Interviewer: The target is adenosylmethionine decarboxylase from Zavarzinia: MNDQFRPSLHLLADFWDGGPLDDVALMERALVEATAACGARLLHLKLHDFGAGGGITGFALLAESHISAHSWPELGLLAVDVFVCGQSEADKALAVFRRLYRPARESVIRALRGMDPA

The starting nanobody, numbered sequentially along its chain, is: QVKLEESGGGLVQAGGSLRLSCAASGSVSSIDYMGWFRQAPGKEREFVADIAVKSGLTYYADSVKGRFTIYRDNYKNTVYLQMNSLKPEDTAVYYCNAFTISDAPDYWGQGTQVTVSS

Predicted structure:
């Protein structure tokens, strides 16, 4: 039987000066398309538009994982959190945000989750 | 390689309608998004609308919401832009665009002129 656990990849990405950062429809699209790109099943999607330049918070609850995004239009910042199985799948989800928001700069932290220290 | 061929441009009176078509050929299975940009004389090329090939989700620039509709033929690699309630400020060369979530460069058509007279 091939049911061995594989470590999950957690990507923490800061995207700078992309946009539009105050468009709830764009963030909803990005969360839905990123879920599809990584091959995950979307269980629930919640977005909150703070209005008046306050940015947007979005969360996609996935089977065994999640994708989230938070925007600060006043800073030009989009913070994206991708936690999915399989390293290549997480990169595909992040690539959707990169292509739809077209940021000028980025930084990404990569962490493996479920690595047994023994 | 992907080749994009636009058609359907022309001269129309304000308030009228046109439908643009963009047929994709070649290595089309790699395309993730198809859509339209436009460029008016003396202005930067600007986004109009696109559609995600897998999900069918659409996204529109604010200036065209409610007037333009993008859709895809399920049996052809063709995207349409239905443009209703046209205004003189919609006058531009309209370019078909396609891209992938990878870092590969976008594909562009040759452009089709849309002219809206008063």
């Amino acid at each position: 039987m091939n049911d061995q656990f594989r470590p999950s990849l957690h990507l923490l990405a800061d995207f700078w000066d992309g946009g539009p950062l105050d468009d709830v429809a764009l963030m909803e699209r990005a969360l839905v398309e990123a879920t599809a790109a990584c091959g995950a099943r979307l269980l629930h999607l919640k977005l909150h538009d703070f209005g008046a330049g306050g940015g947007i918070t979005g969360f996609a609850l996935l089977a065994e994982s999640h994708i989230s995004a938070h925007s600060w239009p006043e800073l030009g910042l989009l913070a994206v959190d991708v936690f999915v199985c399989g390293q290549s799948e997480a990169d595909k989800a992040l690539a959707v945000f990169r292509r739809l928001y077209r940021p000028a700069r980025e930084s990404v932290i990569r962490a493996l989750r479920g690595m047994d220290p023994a | 390689q992907v080749k994009l061929e636009e058609s359907g441009g022309g001269l129309v009176q304000a308030g009228g309608s046109l439908r643009l078509s963009c047929a994709a050929s070649g290595s089309v299975s790699s395309i993730d998004y198809m859509g339209w940009f436009r460029q008016a004389p003396g202005k930067e090329r600007e986004f109009v609308a696109d559609i995600a090939v897998k999900s069918g989700l659409t996204y529109y620039a604010d200036s065209v919401k409610g007037r333009f509709t993008i859709y895809r033929d399920n049996y052809k690699n063709t995207v349409y832009l239905q443009m209703n309630s046209l205004k003189p400020e919609d006058t531009a060369v309209y370019y078909c665009n396609a891209f992938t979530i990878s870092d590969a460069p976008d594909y562009w058509g040759q452009g089709t002129q849309v002219t809206v007279s008063s």

Designer: All structures and binding outcomes here are computational predictions, not measurements.

Interviewer: What happens with the binder substitutions K54S and L57N, in CDR2?

Designer: The mutant is predicted to be deleterious, so the starting design remains the baseline. K54 has no stable contact, but L57 rests against target V32 and E33 and makes a backbone hydrogen bond with R29. Losing that packing may matter, though the mutant's placement is uncertain.

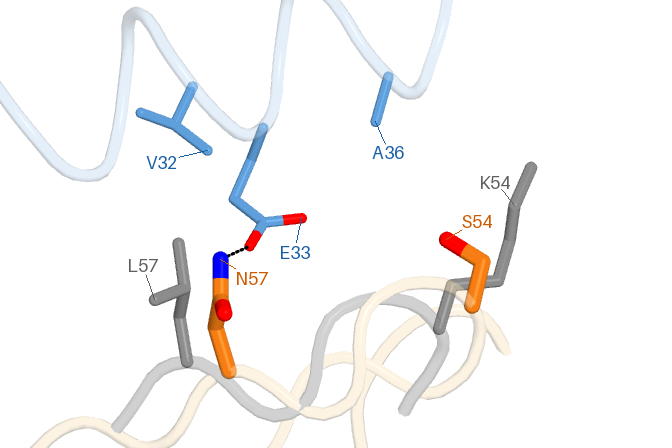
K54S and L57N near target V32 and E33, with old side chains gray, new ones orange and target residues blue. Here and below, any dashes link polar atoms that lie close in one sampled model; the description keeps to bonds found in a majority of the models.

Interviewer: And K54F with S55E?

Designer: It comes out behind in the prediction. Binder S55 hydrogen-bonds to target E33, and a glutamate there could repel that acidic partner. No reliable structure emerges to check this.

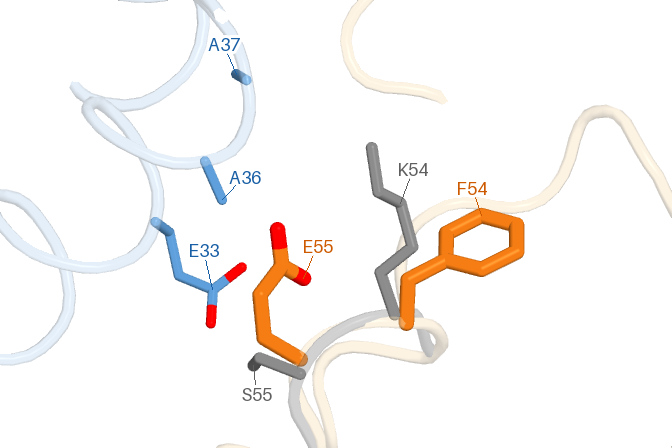
K54F and S55E overlaid on the baseline, near target E33, A36 and A37.

Interviewer: What about A52L in CDR2, with S102A and D103E in CDR3?

Designer: That is predicted to be strongly deleterious. Binder A52 only grazes target R29 and E33, S102 grazes R99, and D103 has no regular partner. Such light contacts don't explain the drop.

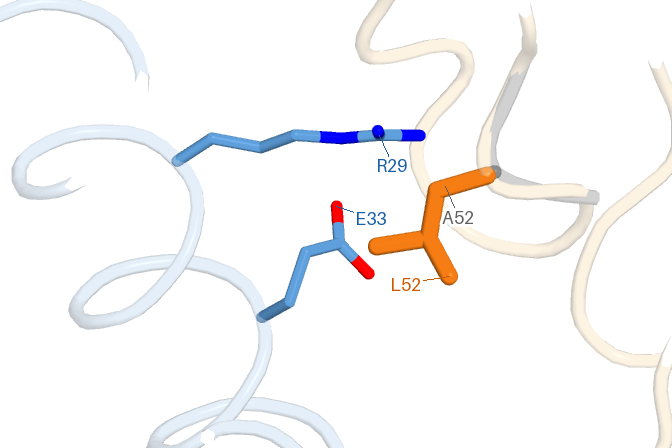
A52L overlaid on the baseline, near target R29 and E33.

Interviewer: How do Y33F, D50N and Y59H fare?

Designer: They fall far behind in the prediction. Binder Y33, in CDR1, lies against target R29 and L100. In CDR2, D50 forms a salt bridge with target R29, and Y59 hydrogen-bonds to D23. Removing a charge and both hydroxyls plausibly disrupts this polar network.

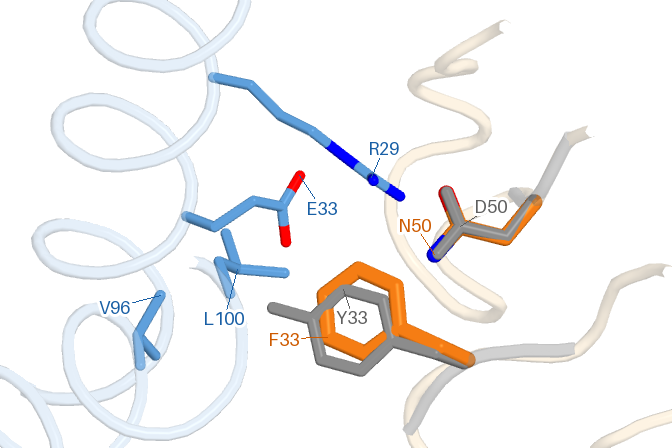
Y33F and D50N overlaid on the baseline, near target R29, E33 and L100.

Interviewer: And Y59R, T100I and I101P?

Designer: This mutant is predicted to be highly deleterious. Arginine would put a positive charge beside target R29, where the binder's Y59 ring sits. Proline could distort CDR3, where T100 makes a backbone hydrogen bond with target R99 and I101 touches K92.

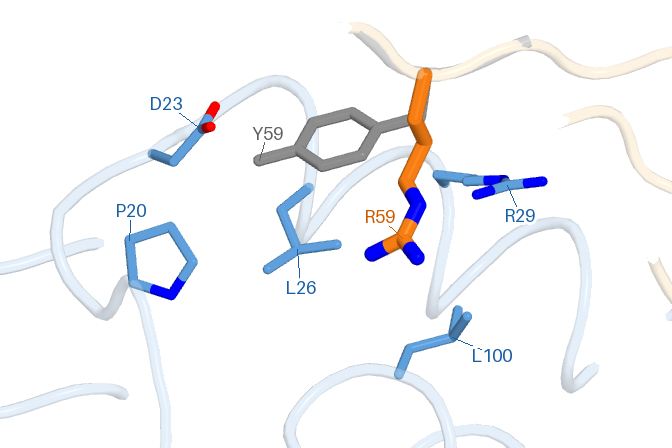
Y59R overlaid on the baseline, near target D23, L26 and R29.

Interviewer: What of S55A, Y59F and F99Y?

Designer: They come out far behind in the prediction. The first two remove hydroxyls at positions that hydrogen-bond to target E33 and D23, while the third adds one to a ring lying against target R99. Their effects can't be separated.

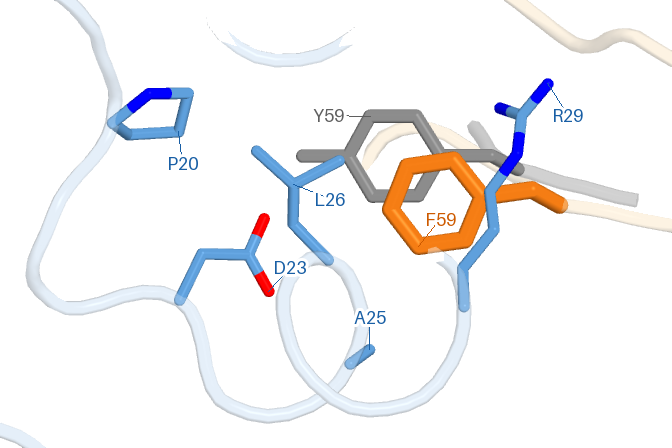
Y59F near target D23, L26 and R29.

Interviewer: And S55T with I101S?

Designer: The pair is predicted to be strongly deleterious. Threonine keeps a hydroxyl but adds a branch near target E33. Serine offers much less surface than isoleucine for the hydrocarbon stem of target K92. Either could contribute.

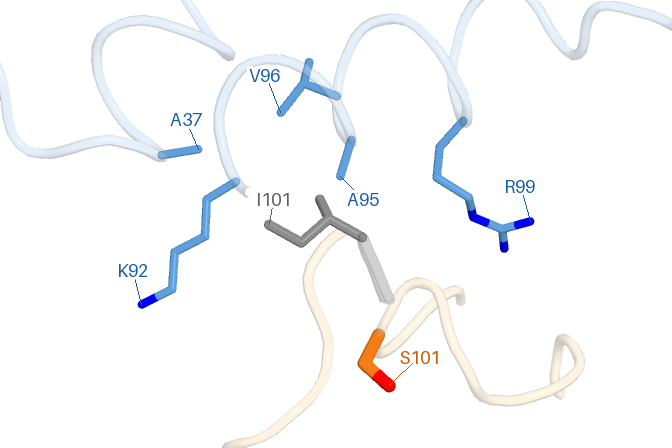
I101S overlaid on the baseline, near target A37, K92 and V96.

Interviewer: What does A52L do alongside K54S and L57N?

Designer: This mutant comes out ahead in the prediction and becomes the baseline. Binder L52 now packs against target E33, while S54 and N57 make no lasting contact.

The interface also rearranges. Binder framework residue F37 meets target R102, and target R99 gains a salt bridge from D50 and a hydrogen bond from N97. The binder gives up Y33's packing against R29, S55's hydrogen bond to E33 and T100's backbone bond with R99.

Since K54S and L57N fall behind without it, leucine makes the difference in this background, perhaps by filling space that alanine leaves open.

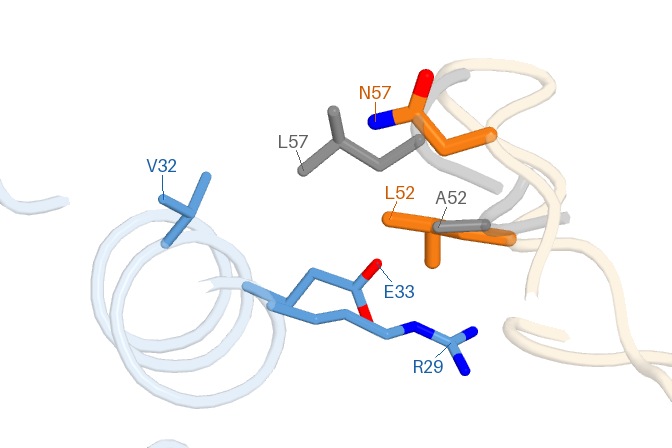
A52L and L57N near target R29, V32 and E33.

Interviewer: From that baseline, what about S102A and D103E?

Designer: They are predicted to be highly deleterious. Binder S102 merely brushes target K92 and D103 has no stable partner, so contacts offer little explanation. This pair may, however, account for the earlier poor showing with A52L.

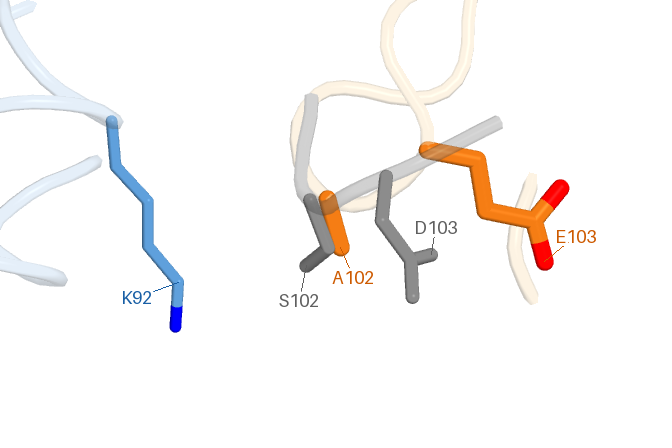
S102A and D103E near target K92.

Interviewer: And L52P with S54K?

Designer: The prediction puts them far behind. Position 54 makes no consistent contact in either baseline. Proline probably sacrifices leucine's packing against target E33, and may bend the CDR2 backbone.

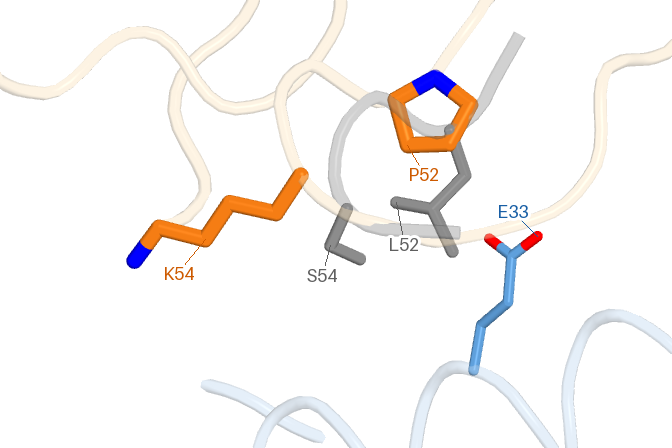
L52P and S54K near target E33.

Interviewer: How about Y59T, F99W and S102G?

Designer: Together they are predicted to be strongly deleterious. Threonine is probably too short to replace binder Y59 across target D23, L26 and R29. Tryptophan could also crowd target R99, and glycine could loosen CDR3.

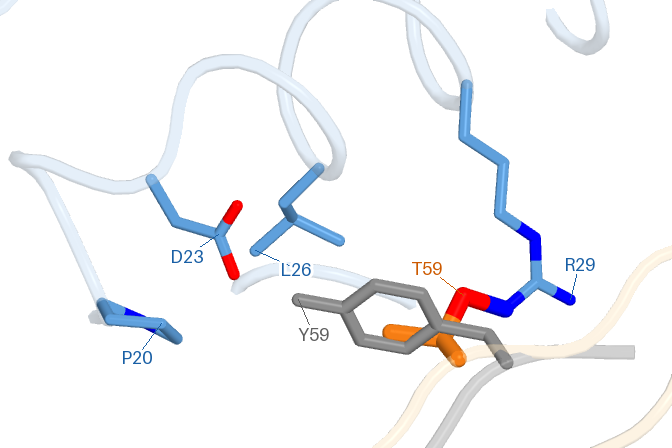
Y59T near target D23, L26 and R29.

Interviewer: What about L52Y with Y59G?

Designer: That mutant lands far behind in the prediction. Glycine removes the whole side chain lying against target L26 and R29, while tyrosine may be too bulky for leucine's place beside target E33.

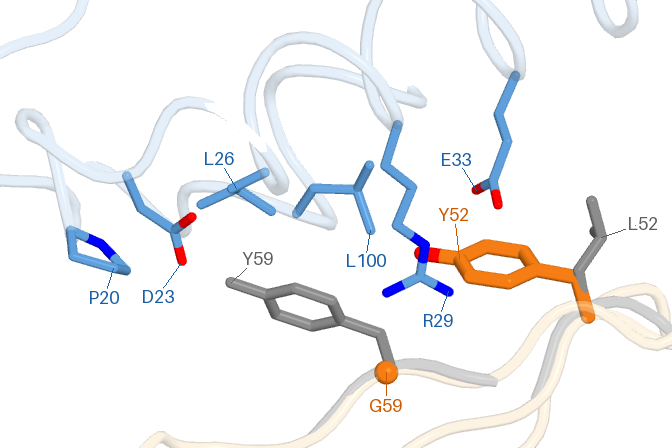
L52Y and Y59G overlaid on the baseline, near target L26, R29 and E33.

Interviewer: And Y59E with S102H?

Designer: A large deleterious effect is predicted. Glutamate replaces a hydrogen-bonding ring with a negative charge near target D23, suggesting repulsion. Histidine adds bulk near target K92, with unknown consequences.

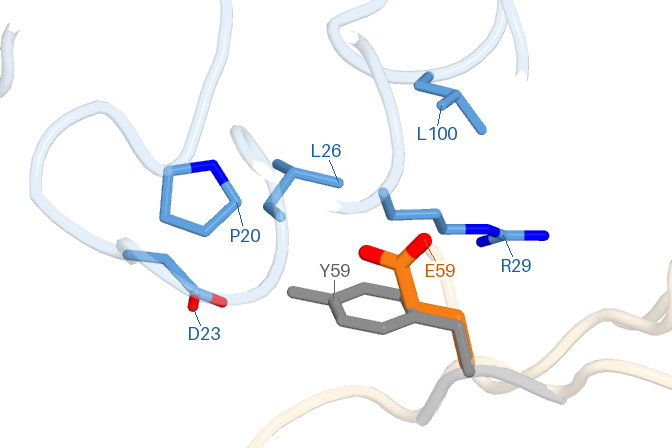
Y59E overlaid on the baseline, near target D23, L26 and R29.

Interviewer: What happens with Y33D and I101H?

Designer: They come out far behind in the prediction. In this baseline, binder Y33 hydrogen-bonds to target E33 and rests against E33 and R99, while I101 touches target K92 and V96. Aspartate could repel E33, and histidine may suit the nonpolar contact poorly.

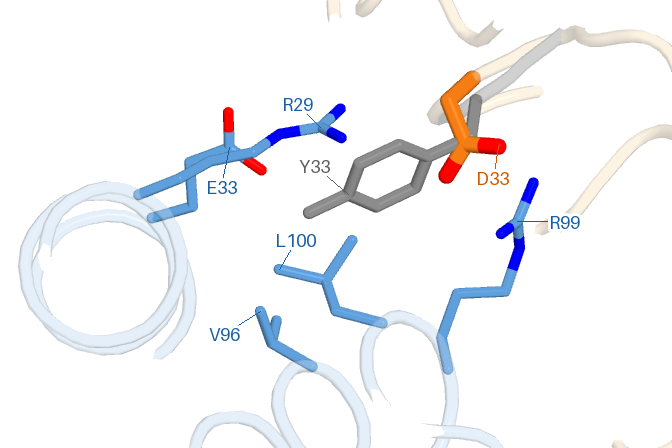
Y33D overlaid on the baseline, near target R29, E33 and R99.

Interviewer: And D103E with P105K?

Designer: This mutant is predicted to be strongly beneficial and becomes the baseline. Neither CDR3 position holds a steady target contact before or after, so contacts don't explain the gain. Replacing proline might let the loop settle differently, but neither substitution appears alone.

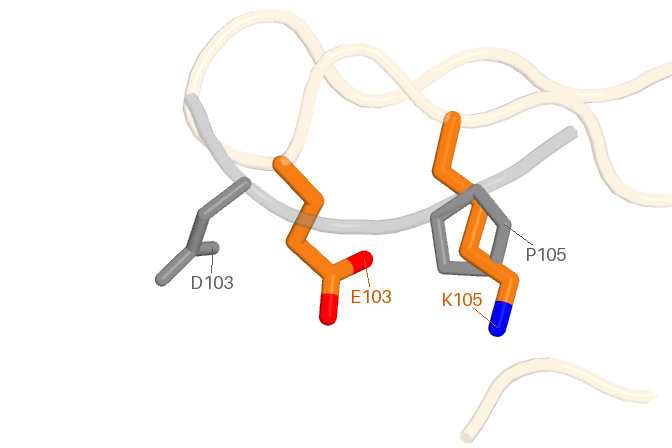
D103E and P105K, with no target residue close enough to draw.

Interviewer: What about D50Y with L52Y?

Designer: It is predicted to be highly deleterious. Tyrosine cannot keep binder D50's salt bridges to target R29 and R99, and the added rings may crowd the area around target E33. The mutant has no dependable placement to confirm this.

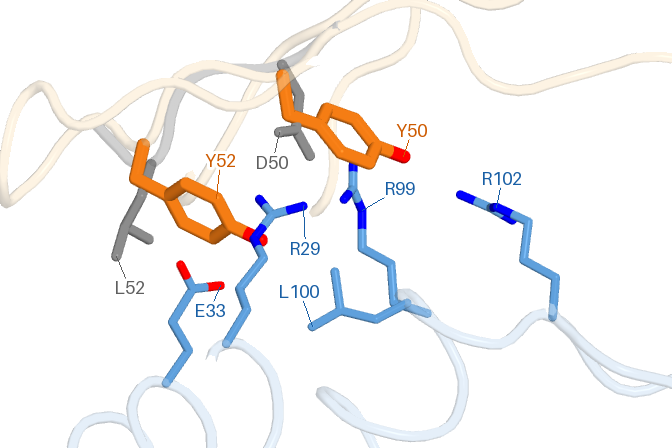
D50Y and L52Y overlaid on the baseline, near target R29, E33 and R99.

Interviewer: Which design is best overall?

Designer: The one carrying A52L, K54S, L57N, D103E and P105K. It comes out far ahead of the start in the prediction, with moderate confidence in its interface: QVKLEESGGGLVQAGGSLRLSCAASGSVSSIDYMGWFRQAPGKEREFVADILVSSGNTYYADSVKGRFTIYRDNYKNTVYLQMNSLKPEDTAVYYCNAFTISEAKDYWGQGTQVTVSS

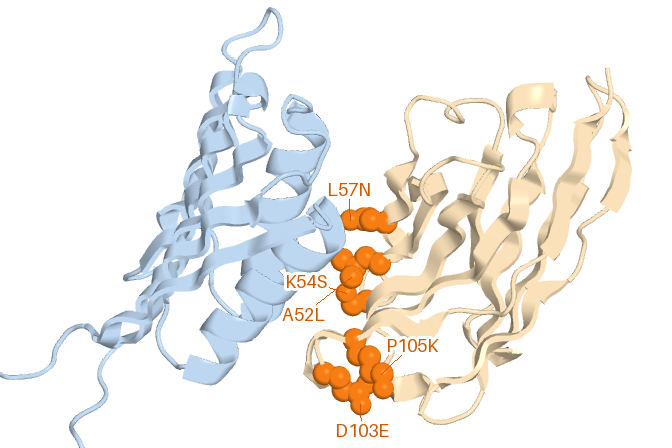
The final complex, with the target pale blue, the binder pale orange and the substituted side chains as orange spheres.

Interviewer: What does this target want from a binder?

Designer: The predictions favor acidic side chains facing its arginines: binder D50 with target R29 and R99, and D106 with R102. They favor tyrosines that both pack and hydrogen-bond, Y33 at target E33 and Y59 across D23, L26 and R29. Aliphatic side chains suit position 52, against target E33, and position 101, against A37, K92 and V96. Binder F99 and N97 engage target R99, and F37 meets R102. Away from direct contact, E103 with K105 is favored.

The predictions disfavor mutants that replace Y59, remove D50's charge, put acids beside target E33 or D23, put proline or tyrosine at 52, or alter I101 or S102. Those substitutions all come in combinations, so each individual warning is an inference.